# A nanobody against a DUF551 domain

The target was a DUF551 domain-containing protein. Its binding site joined a loop running from Val9 to Glu18, rich in charged side chains, to a hydrophobic patch of strand residues that included Leu34, Tyr36, Tyr41 and Trp43.

Target sequence: MTTDNWIKVEEKLPNENETVWITNGKGWVALGCLAYVEDGYLWGISNGEIYPKDGKIMTEVDLEEELDVKFWHSVPDIPKILKQTTQDDNTR

Starting nanobody: QVQLQESGGGLVQPGGSLRLSCAASGLPRRIVIMSWYRQAPGKERELVATTNSVLRTDQYADSVKGRFTISRDNAKNTVSLQMNSLKPEDTAVYYCNLRNNFYDDEEDYWGQGTQVTVSS

Predicted starting complex, target first:
Amino acid sequence: MTTDNWIKVEEKLPNENETVWITNGKGWVALGCLAYVEDGYLWGISNGEIYPKDGKIMTEVDLEEELDVKFWHSVPDIPKILKQTTQDDNTR
Amino acid sequence: QVQLQESGGGLVQPGGSLRLSCAASGLPRRIVIMSWYRQAPGKERELVATTNSVLRTDQYADSVKGRFTISRDNAKNTVSLQMNSLKPEDTAVYYCNLRNNFYDDEEDYWGQGTQVTVSS
């Protein structure tokens, strides 16, 4: 049985602009990221536009000024086979 | 290279006020957590106040609540501590601390300290 490793935002933050699972711990779960805009941090919630970039899963987000994010969890990187295939095509 | 420059310490009478300031330069990344610590002779360094720009929270040691106020300017990477109603037990070297708790970046930076002395 796998242990649930959701991380409290109070203890540790996801990297800026990294796609992660986010929740308030109560009633919703979403993909999103932590973003810096103007002179402060905001949480963004995925608008459903999700794509691979530089070996990672990326999402476009709508920034939310009062989103109650308490926990986050990493998302997997893209499958290793996709990374290797792309590099091989560029080698020749 | 990261440099922290603290200012505003000095000698003050009980009941007086001081404002400490700490400005940082050369930071490679934005700072989430800015704090003030203090250390009196013969004692361990203790947290005085901290502010978190993601959580949007300020927290204070019980001994300074209502008397001290932490503030920050994110654009200038500056943290300040307004100290009012100062008491002899506030006498210490005060250190600013700038740190991150990102998953891949937990480095922190410390100032050299500024002396605050509260004495008649």

Every structure and binding outcome here came from computation, not measurement. Numbering runs sequentially along each chain, not by an antibody scheme. Mutated residues belong to the nanobody, and the residues they touch belong to the target.

## CDR3 and the loop around target Leu13

We began with arginine 30 to histidine in CDR1 and asparagine 101 to tyrosine in CDR3. The arginine had formed a salt bridge with Glu16 and touched Tyr36, while the asparagine had hydrogen-bonded to the backbones of Glu11 and Leu13.

The pair was predicted to strengthen binding and became the best design so far. His30 lay against Tyr36 and Tyr41. Tyr101 kept the Leu13 backbone bond, gained one to Val9's backbone and rested along Glu11, Lys12 and Leu13. Broader packing may have helped, though neither mutation was tested alone.

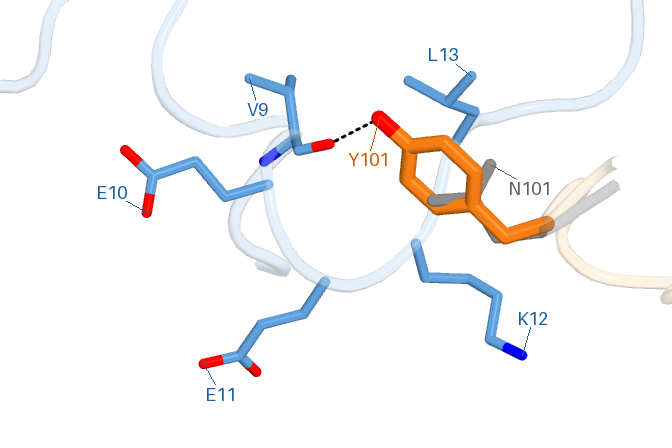
Asparagine 101 to tyrosine beside target Val9 to Leu13, with the old side chain gray, the new one orange and target residues blue. Only one of the repeated predictions is pictured each time, with dashes for its possible hydrogen bonds; the description keeps to bonds found in a majority of the models.

Next came histidine 30 to arginine, tyrosine 101 to asparagine and tyrosine 103 to glycine. The first two undid the previous mutations, and the third removed a ring touching Ile7, Lys12 and Trp72. This design was predicted to bind worse. Gly103 offered only backbone bonds, and the nanobody's Glu106 lost its salt bridge with Lys12. Giving up two aromatic rings probably left too little packing.

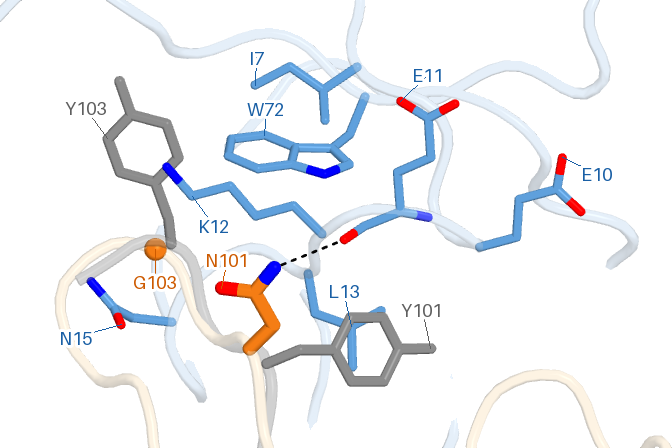
Tyrosine 101 to asparagine and tyrosine 103 to glycine, near target Ile7, Lys12, Leu13 and Trp72.

Back on the best design so far, that same ring by Ile7, Lys12 and Trp72 was replaced in a single mutation, tyrosine 103 to glutamate. The change was computed to be favorable and was carried forward. Glu103 still touched Lys12 and Trp72 and kept its backbone bond to Leu13. Yet it sat near the like-charged Glu18, and the nanobody's Glu106 lost its salt bridge, so the contacts did not explain the gain.

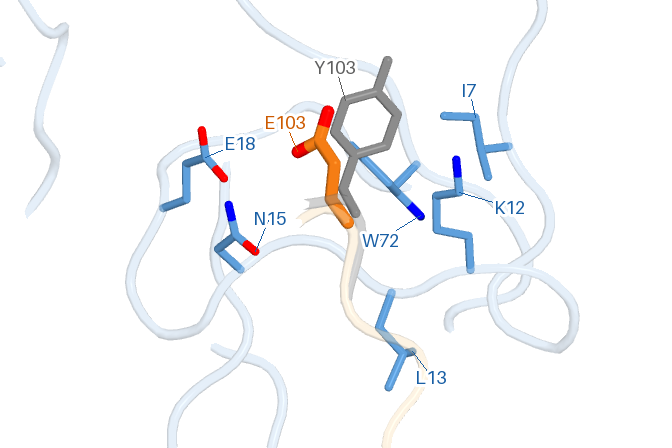
Tyrosine 103 to glutamate among target Ile7, Lys12, Glu18 and Trp72.

Then we had leucine 55 to isoleucine in CDR2, tyrosine 101 to valine and phenylalanine 102 to lysine. The leucine had rested on Val9 and Glu10, the tyrosine along Glu10 to Leu13, and the phenylalanine on Leu13 and Tyr41. Together they were predicted to weaken binding severely, and no reliable complex emerged. Losing two rings and putting a charge into a hydrophobic patch were plausible causes.

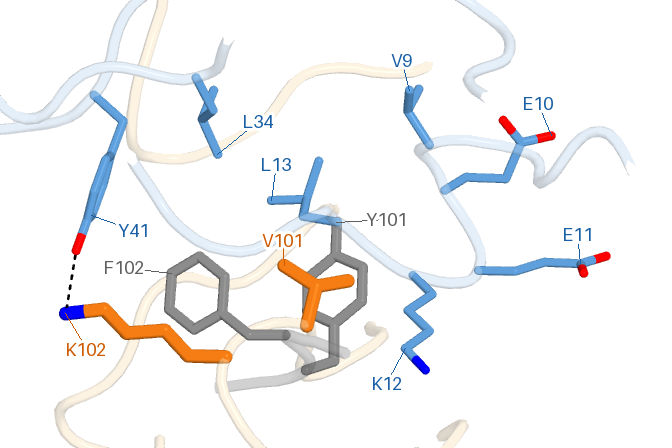
Tyrosine 101 to valine and phenylalanine 102 to lysine, with target Val9 to Leu13, Leu34 and Tyr41.

Tyrosine 101 to tryptophan, on its own, enlarged the ring that lay along Glu10 to Leu13 and bonded to Val9. The design was predicted to bind far worse. Trp101 kept the Leu13 backbone bond but packed only against Glu11, and the Val9 bond vanished. Apparently the loop suited tyrosine's shape and hydroxyl, and aromatic character was not enough.

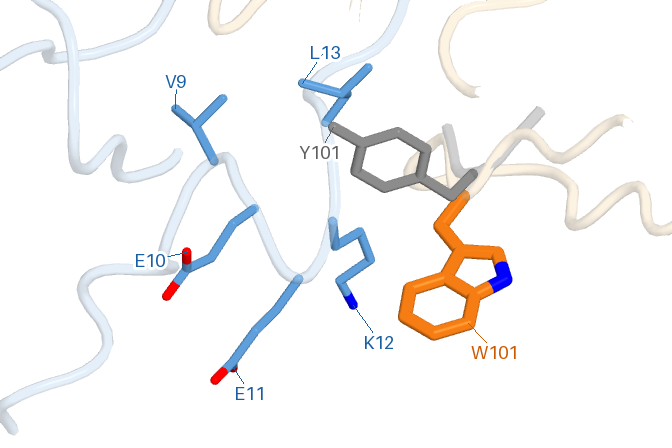
Tyrosine 101 to tryptophan beside target Val9 to Leu13.

## The patch around target Tyr41

The next design combined serine 53 to arginine and leucine 55 to lysine in CDR2 with phenylalanine 102 to valine. The serine had only grazed Tyr41, the leucine had covered Val9 and Glu10, and the phenylalanine had spanned Leu13 and Tyr41. The combination was computed to be strongly unfavorable, with no dependable binding mode. Two long, charged side chains and a missing ring may have disrupted the hydrophobic contact.

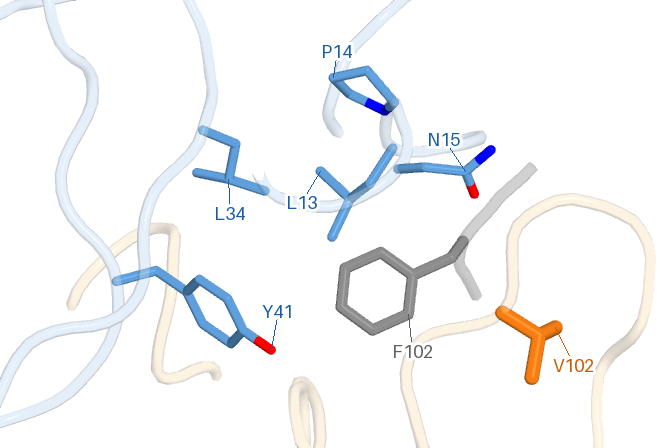
Phenylalanine 102 to valine, overlaid on the earlier pose near target Leu13, Leu34 and Tyr41.

Valine 32 to isoleucine added one carbon to a CDR1 residue touching Leu13 and Tyr41. It was predicted to weaken binding. Ile32 kept both partners, but the nanobody's Phe102 lost contact with Leu13, which suggested crowding between binder side chains sharing that surface.

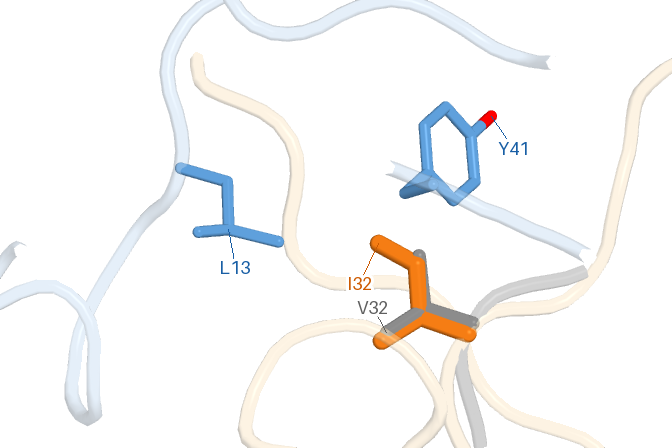
Valine 32 to isoleucine against target Leu13 and Tyr41.

Histidine 30 to isoleucine came with valine 54 to tryptophan. The histidine had touched Tyr36 and Tyr41, and the CDR2 valine had nestled among Leu13, Leu34, Tyr41 and Trp43. This pair was predicted to bind much worse and could not be placed with confidence. Tryptophan was probably too large for so enclosed a spot, although Ile30 may have contributed.

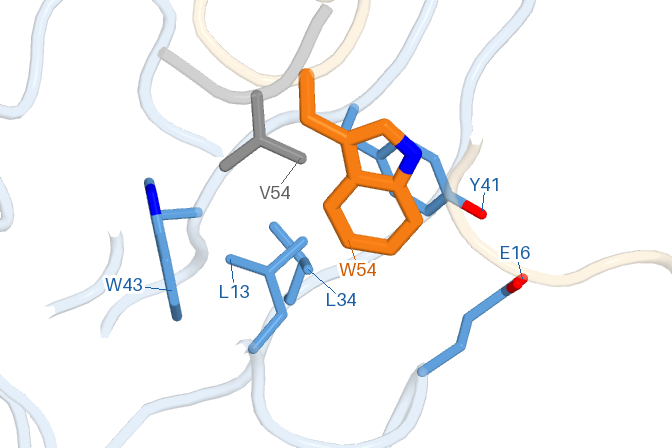
Valine 54 to tryptophan, overlaid on the earlier pose among target Leu13, Leu34, Tyr41 and Trp43.

Serine 53 to isoleucine and leucine 55 to isoleucine altered the faint contact with Tyr41 and the packing on Val9 and Glu10. Predicted binding stayed about the same, and neither was kept. Ile53 now leaned on Tyr41, and Ile55 retained both of leucine's partners. Both positions seemed to tolerate a branched aliphatic side chain.

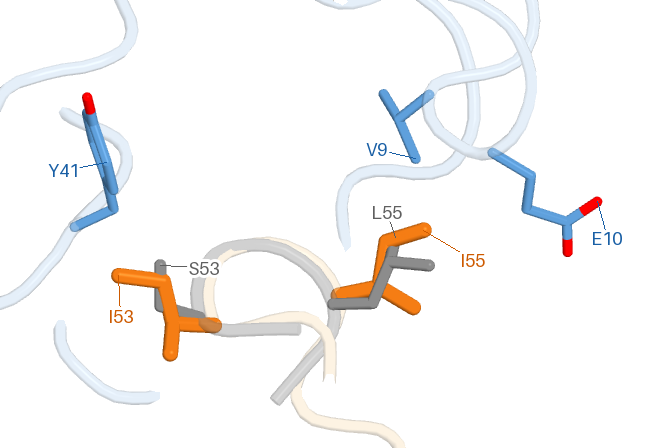
Serine 53 to isoleucine and leucine 55 to isoleucine, with target Val9, Glu10 and Tyr41.

## Along the loop from target Val9 to Glu18

Leucine 55 to aspartate, tyrosine 101 to phenylalanine and glutamate 103 to lysine were made together. The old residues had covered, respectively, Val9 and Glu10, the stretch from Val9 to Leu13, and Lys12 and Trp72. The set was predicted to weaken binding sharply, and the pose became uncertain. Asp55 would face Glu10, Lys103 would face Lys12, and Phe101 lacked a hydroxyl, so any of them could have hurt.

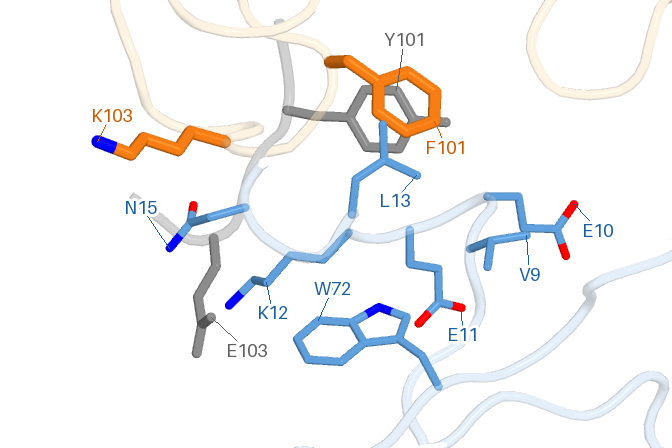
Tyrosine 101 to phenylalanine and glutamate 103 to lysine, overlaid on the earlier pose with target Val9 to Leu13, Asn15 and Trp72.

We then saw tyrosine 101 to serine, glutamate 103 to arginine and aspartate 104 to glutamate. The tyrosine had lined the loop, the glutamate had touched Lys12 and Trp72, and the aspartate had held Asn15. These mutations were computed to be unfavorable. Arg103 formed a salt bridge with Glu18 and Glu104 added a hydrogen bond to Asn15, but Ser101 kept only its backbone bond. The new polar contacts probably could not replace the ring's packing.

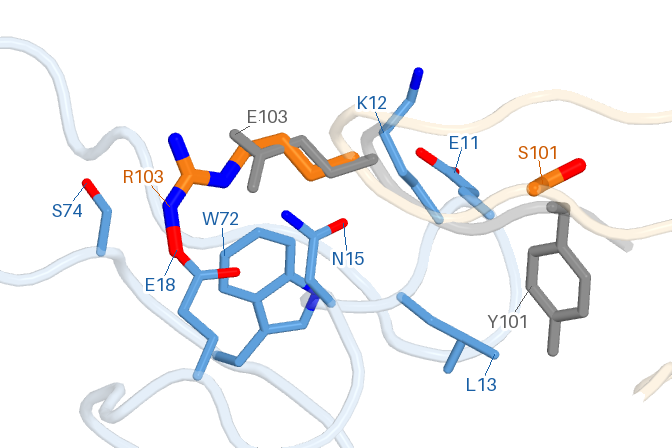
Tyrosine 101 to serine and glutamate 103 to arginine, near target Lys12, Leu13, Glu18 and Trp72.

Another design brought serine 53 to alanine, aspartate 58 to threonine and aspartate 104 to arginine. Ser53 had brushed Tyr41, Asp58 in CDR2 had no lasting contact, and Asp104 had sat against Asn15.

It was predicted to bind better and became the best design so far. Ala53 packed against Tyr41, Thr58 still had no steady partner, and Arg104 kept Asn15 while forming a salt bridge with Glu18. The nanobody's His30 also gained a hydrogen bond to Glu16. Less negative charge facing an acidic site may have helped, but no single mutation could take the credit.

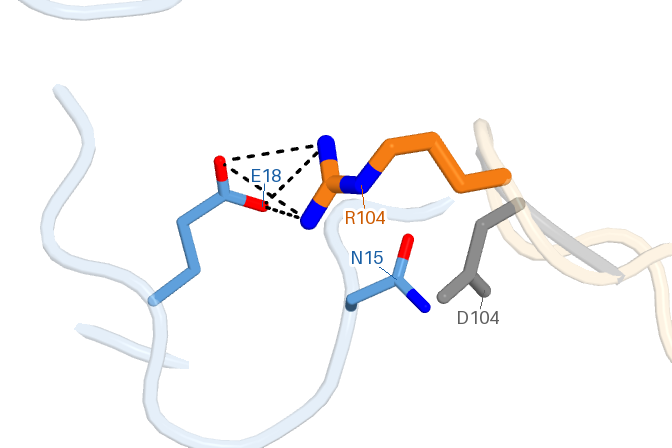
Aspartate 104 to arginine beside target Asn15 and Glu18.

Leucine 55 to phenylalanine and aspartate 105 to glutamate changed the residue on Val9 and Glu10 and a CDR3 residue hydrogen-bonded to Asn15. The pair was predicted to weaken binding greatly. Phe55 kept its partners, but Glu105 lost Asn15. On the nanobody, Ala53 traded packing for a backbone bond with Tyr41, and His30 and Arg56 each lost a hydrogen bond. The larger ring may have shifted CDR2, though it was not tested alone.

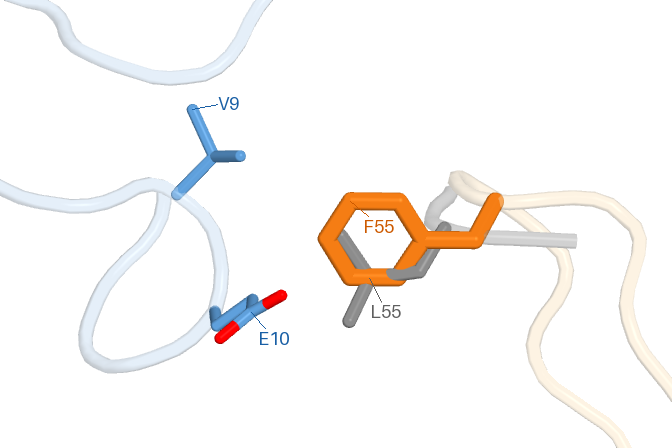
Leucine 55 to phenylalanine against target Val9 and Glu10.

Leucine 55 to asparagine, tyrosine 101 to histidine and phenylalanine 102 to proline replaced residues that together covered Val9 to Leu13, Asn15, Glu16 and Tyr41. This design was predicted to bind far worse, with no trustworthy pose. It probably lost hydrophobic packing, and proline may have distorted the backbone that paired with Leu13.

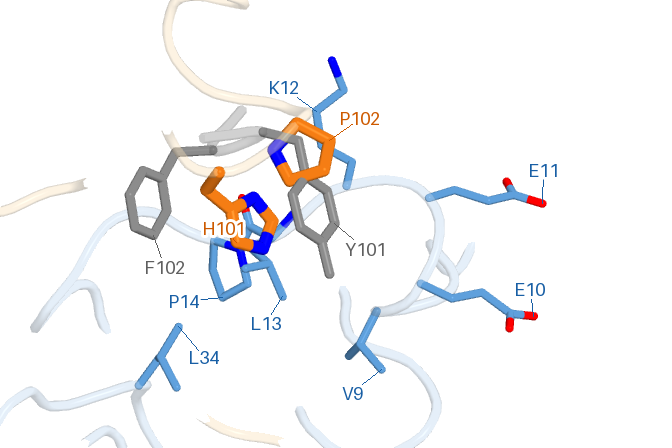
Tyrosine 101 to histidine and phenylalanine 102 to proline, overlaid on the earlier pose with target Val9 to Pro14 and Leu34.

## The edge by target Asn15 and Trp72

Arginine 104 to aspartate and aspartate 105 to glycine replaced the residues that made the Glu18 salt bridge and an Asn15 hydrogen bond. The pair was computed to be roughly neutral and was not kept. Both bonds disappeared, while Asp104 still held Asn15. Those two bonds apparently mattered little.

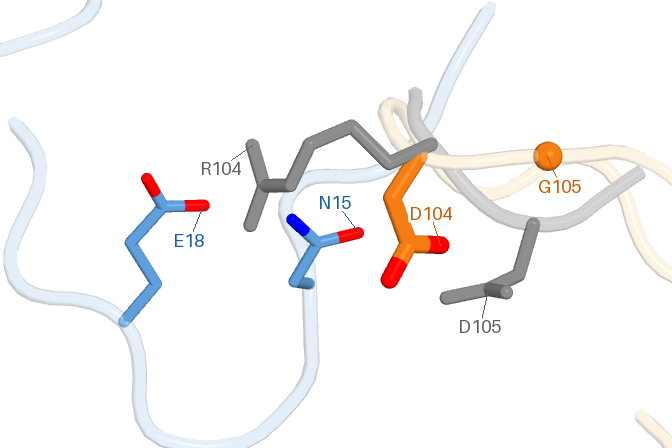
Arginine 104 to aspartate and aspartate 105 to glycine, beside target Asn15 and Glu18.

Aspartate 105 to glycine was also tried alone, removing the side chain bonded to Asn15. It left predicted binding essentially unchanged and was set aside. Gly105 made no steady contact, and the nanobody's Arg104 lost its salt bridge. With or without Arg104, the outcome was similar, which argued against that arginine explaining the earlier gain by itself.

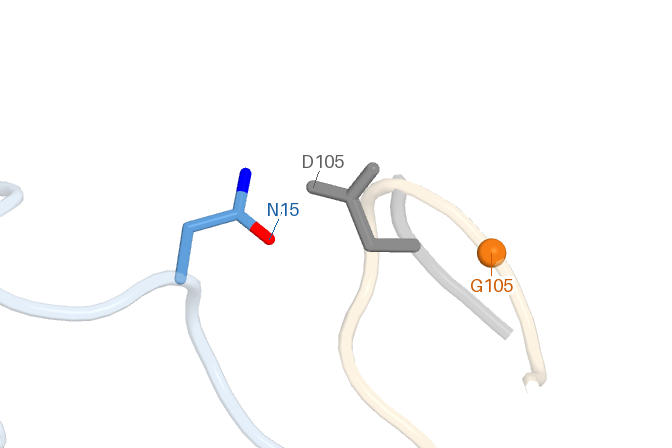
Aspartate 105 to glycine beside target Asn15.

Glutamate 103 to tryptophan replaced the acid that touched Lys12 and Trp72 near Glu18. This design was predicted to bind about as well, so glutamate stayed. Trp103 packed against Ile7 and Trp72 and preserved the Leu13 backbone bond. The position seemed to accept very different side chains.

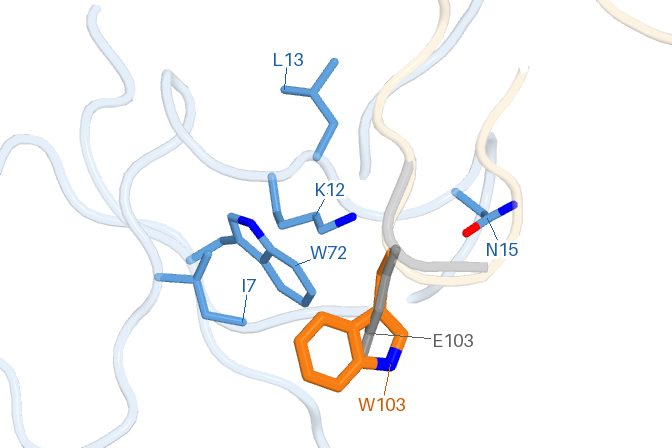
Glutamate 103 to tryptophan among target Ile7, Lys12, Leu13 and Trp72.

## What the target wanted

The best design overall carried His30, Ala53, Thr58, Tyr101, Glu103 and Arg104. It was predicted to bind far better than the starting nanobody, with a confidently modelled interface.

Final nanobody: QVQLQESGGGLVQPGGSLRLSCAASGLPRHIVIMSWYRQAPGKERELVATTNAVLRTTQYADSVKGRFTISRDNAKNTVSLQMNSLKPEDTAVYYCNLRNYFERDEEDYWGQGTQVTVSS

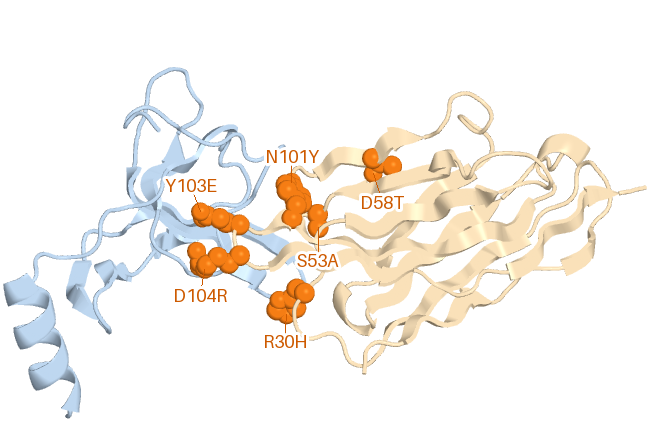
The final complex, with the target pale blue, the nanobody pale orange and side chains that differ from the start as orange spheres.

The predictions favored a binder built around target Leu13 and Tyr41. Nanobody positions 101 and 103 paired with the Leu13 backbone, and tyrosine at 101 added packing and a bond to Val9. Compact valines at 32 and 54, phenylalanine at 102 and leucine or isoleucine at 55 completed the hydrophobic contact, although the evidence at 54, 55 and 102 came from combined mutations.

The edges allowed more choice: alanine, serine or isoleucine at 53, glutamate or tryptophan at 103, arginine or aspartate at 104, and aspartate or glycine at 105. The predictions argued against extra bulk at 32 and 101, and probably at 54 and 55. They also disfavored designs that traded the central rings and aliphatic side chains for small, polar or charged ones, even when a new salt bridge formed.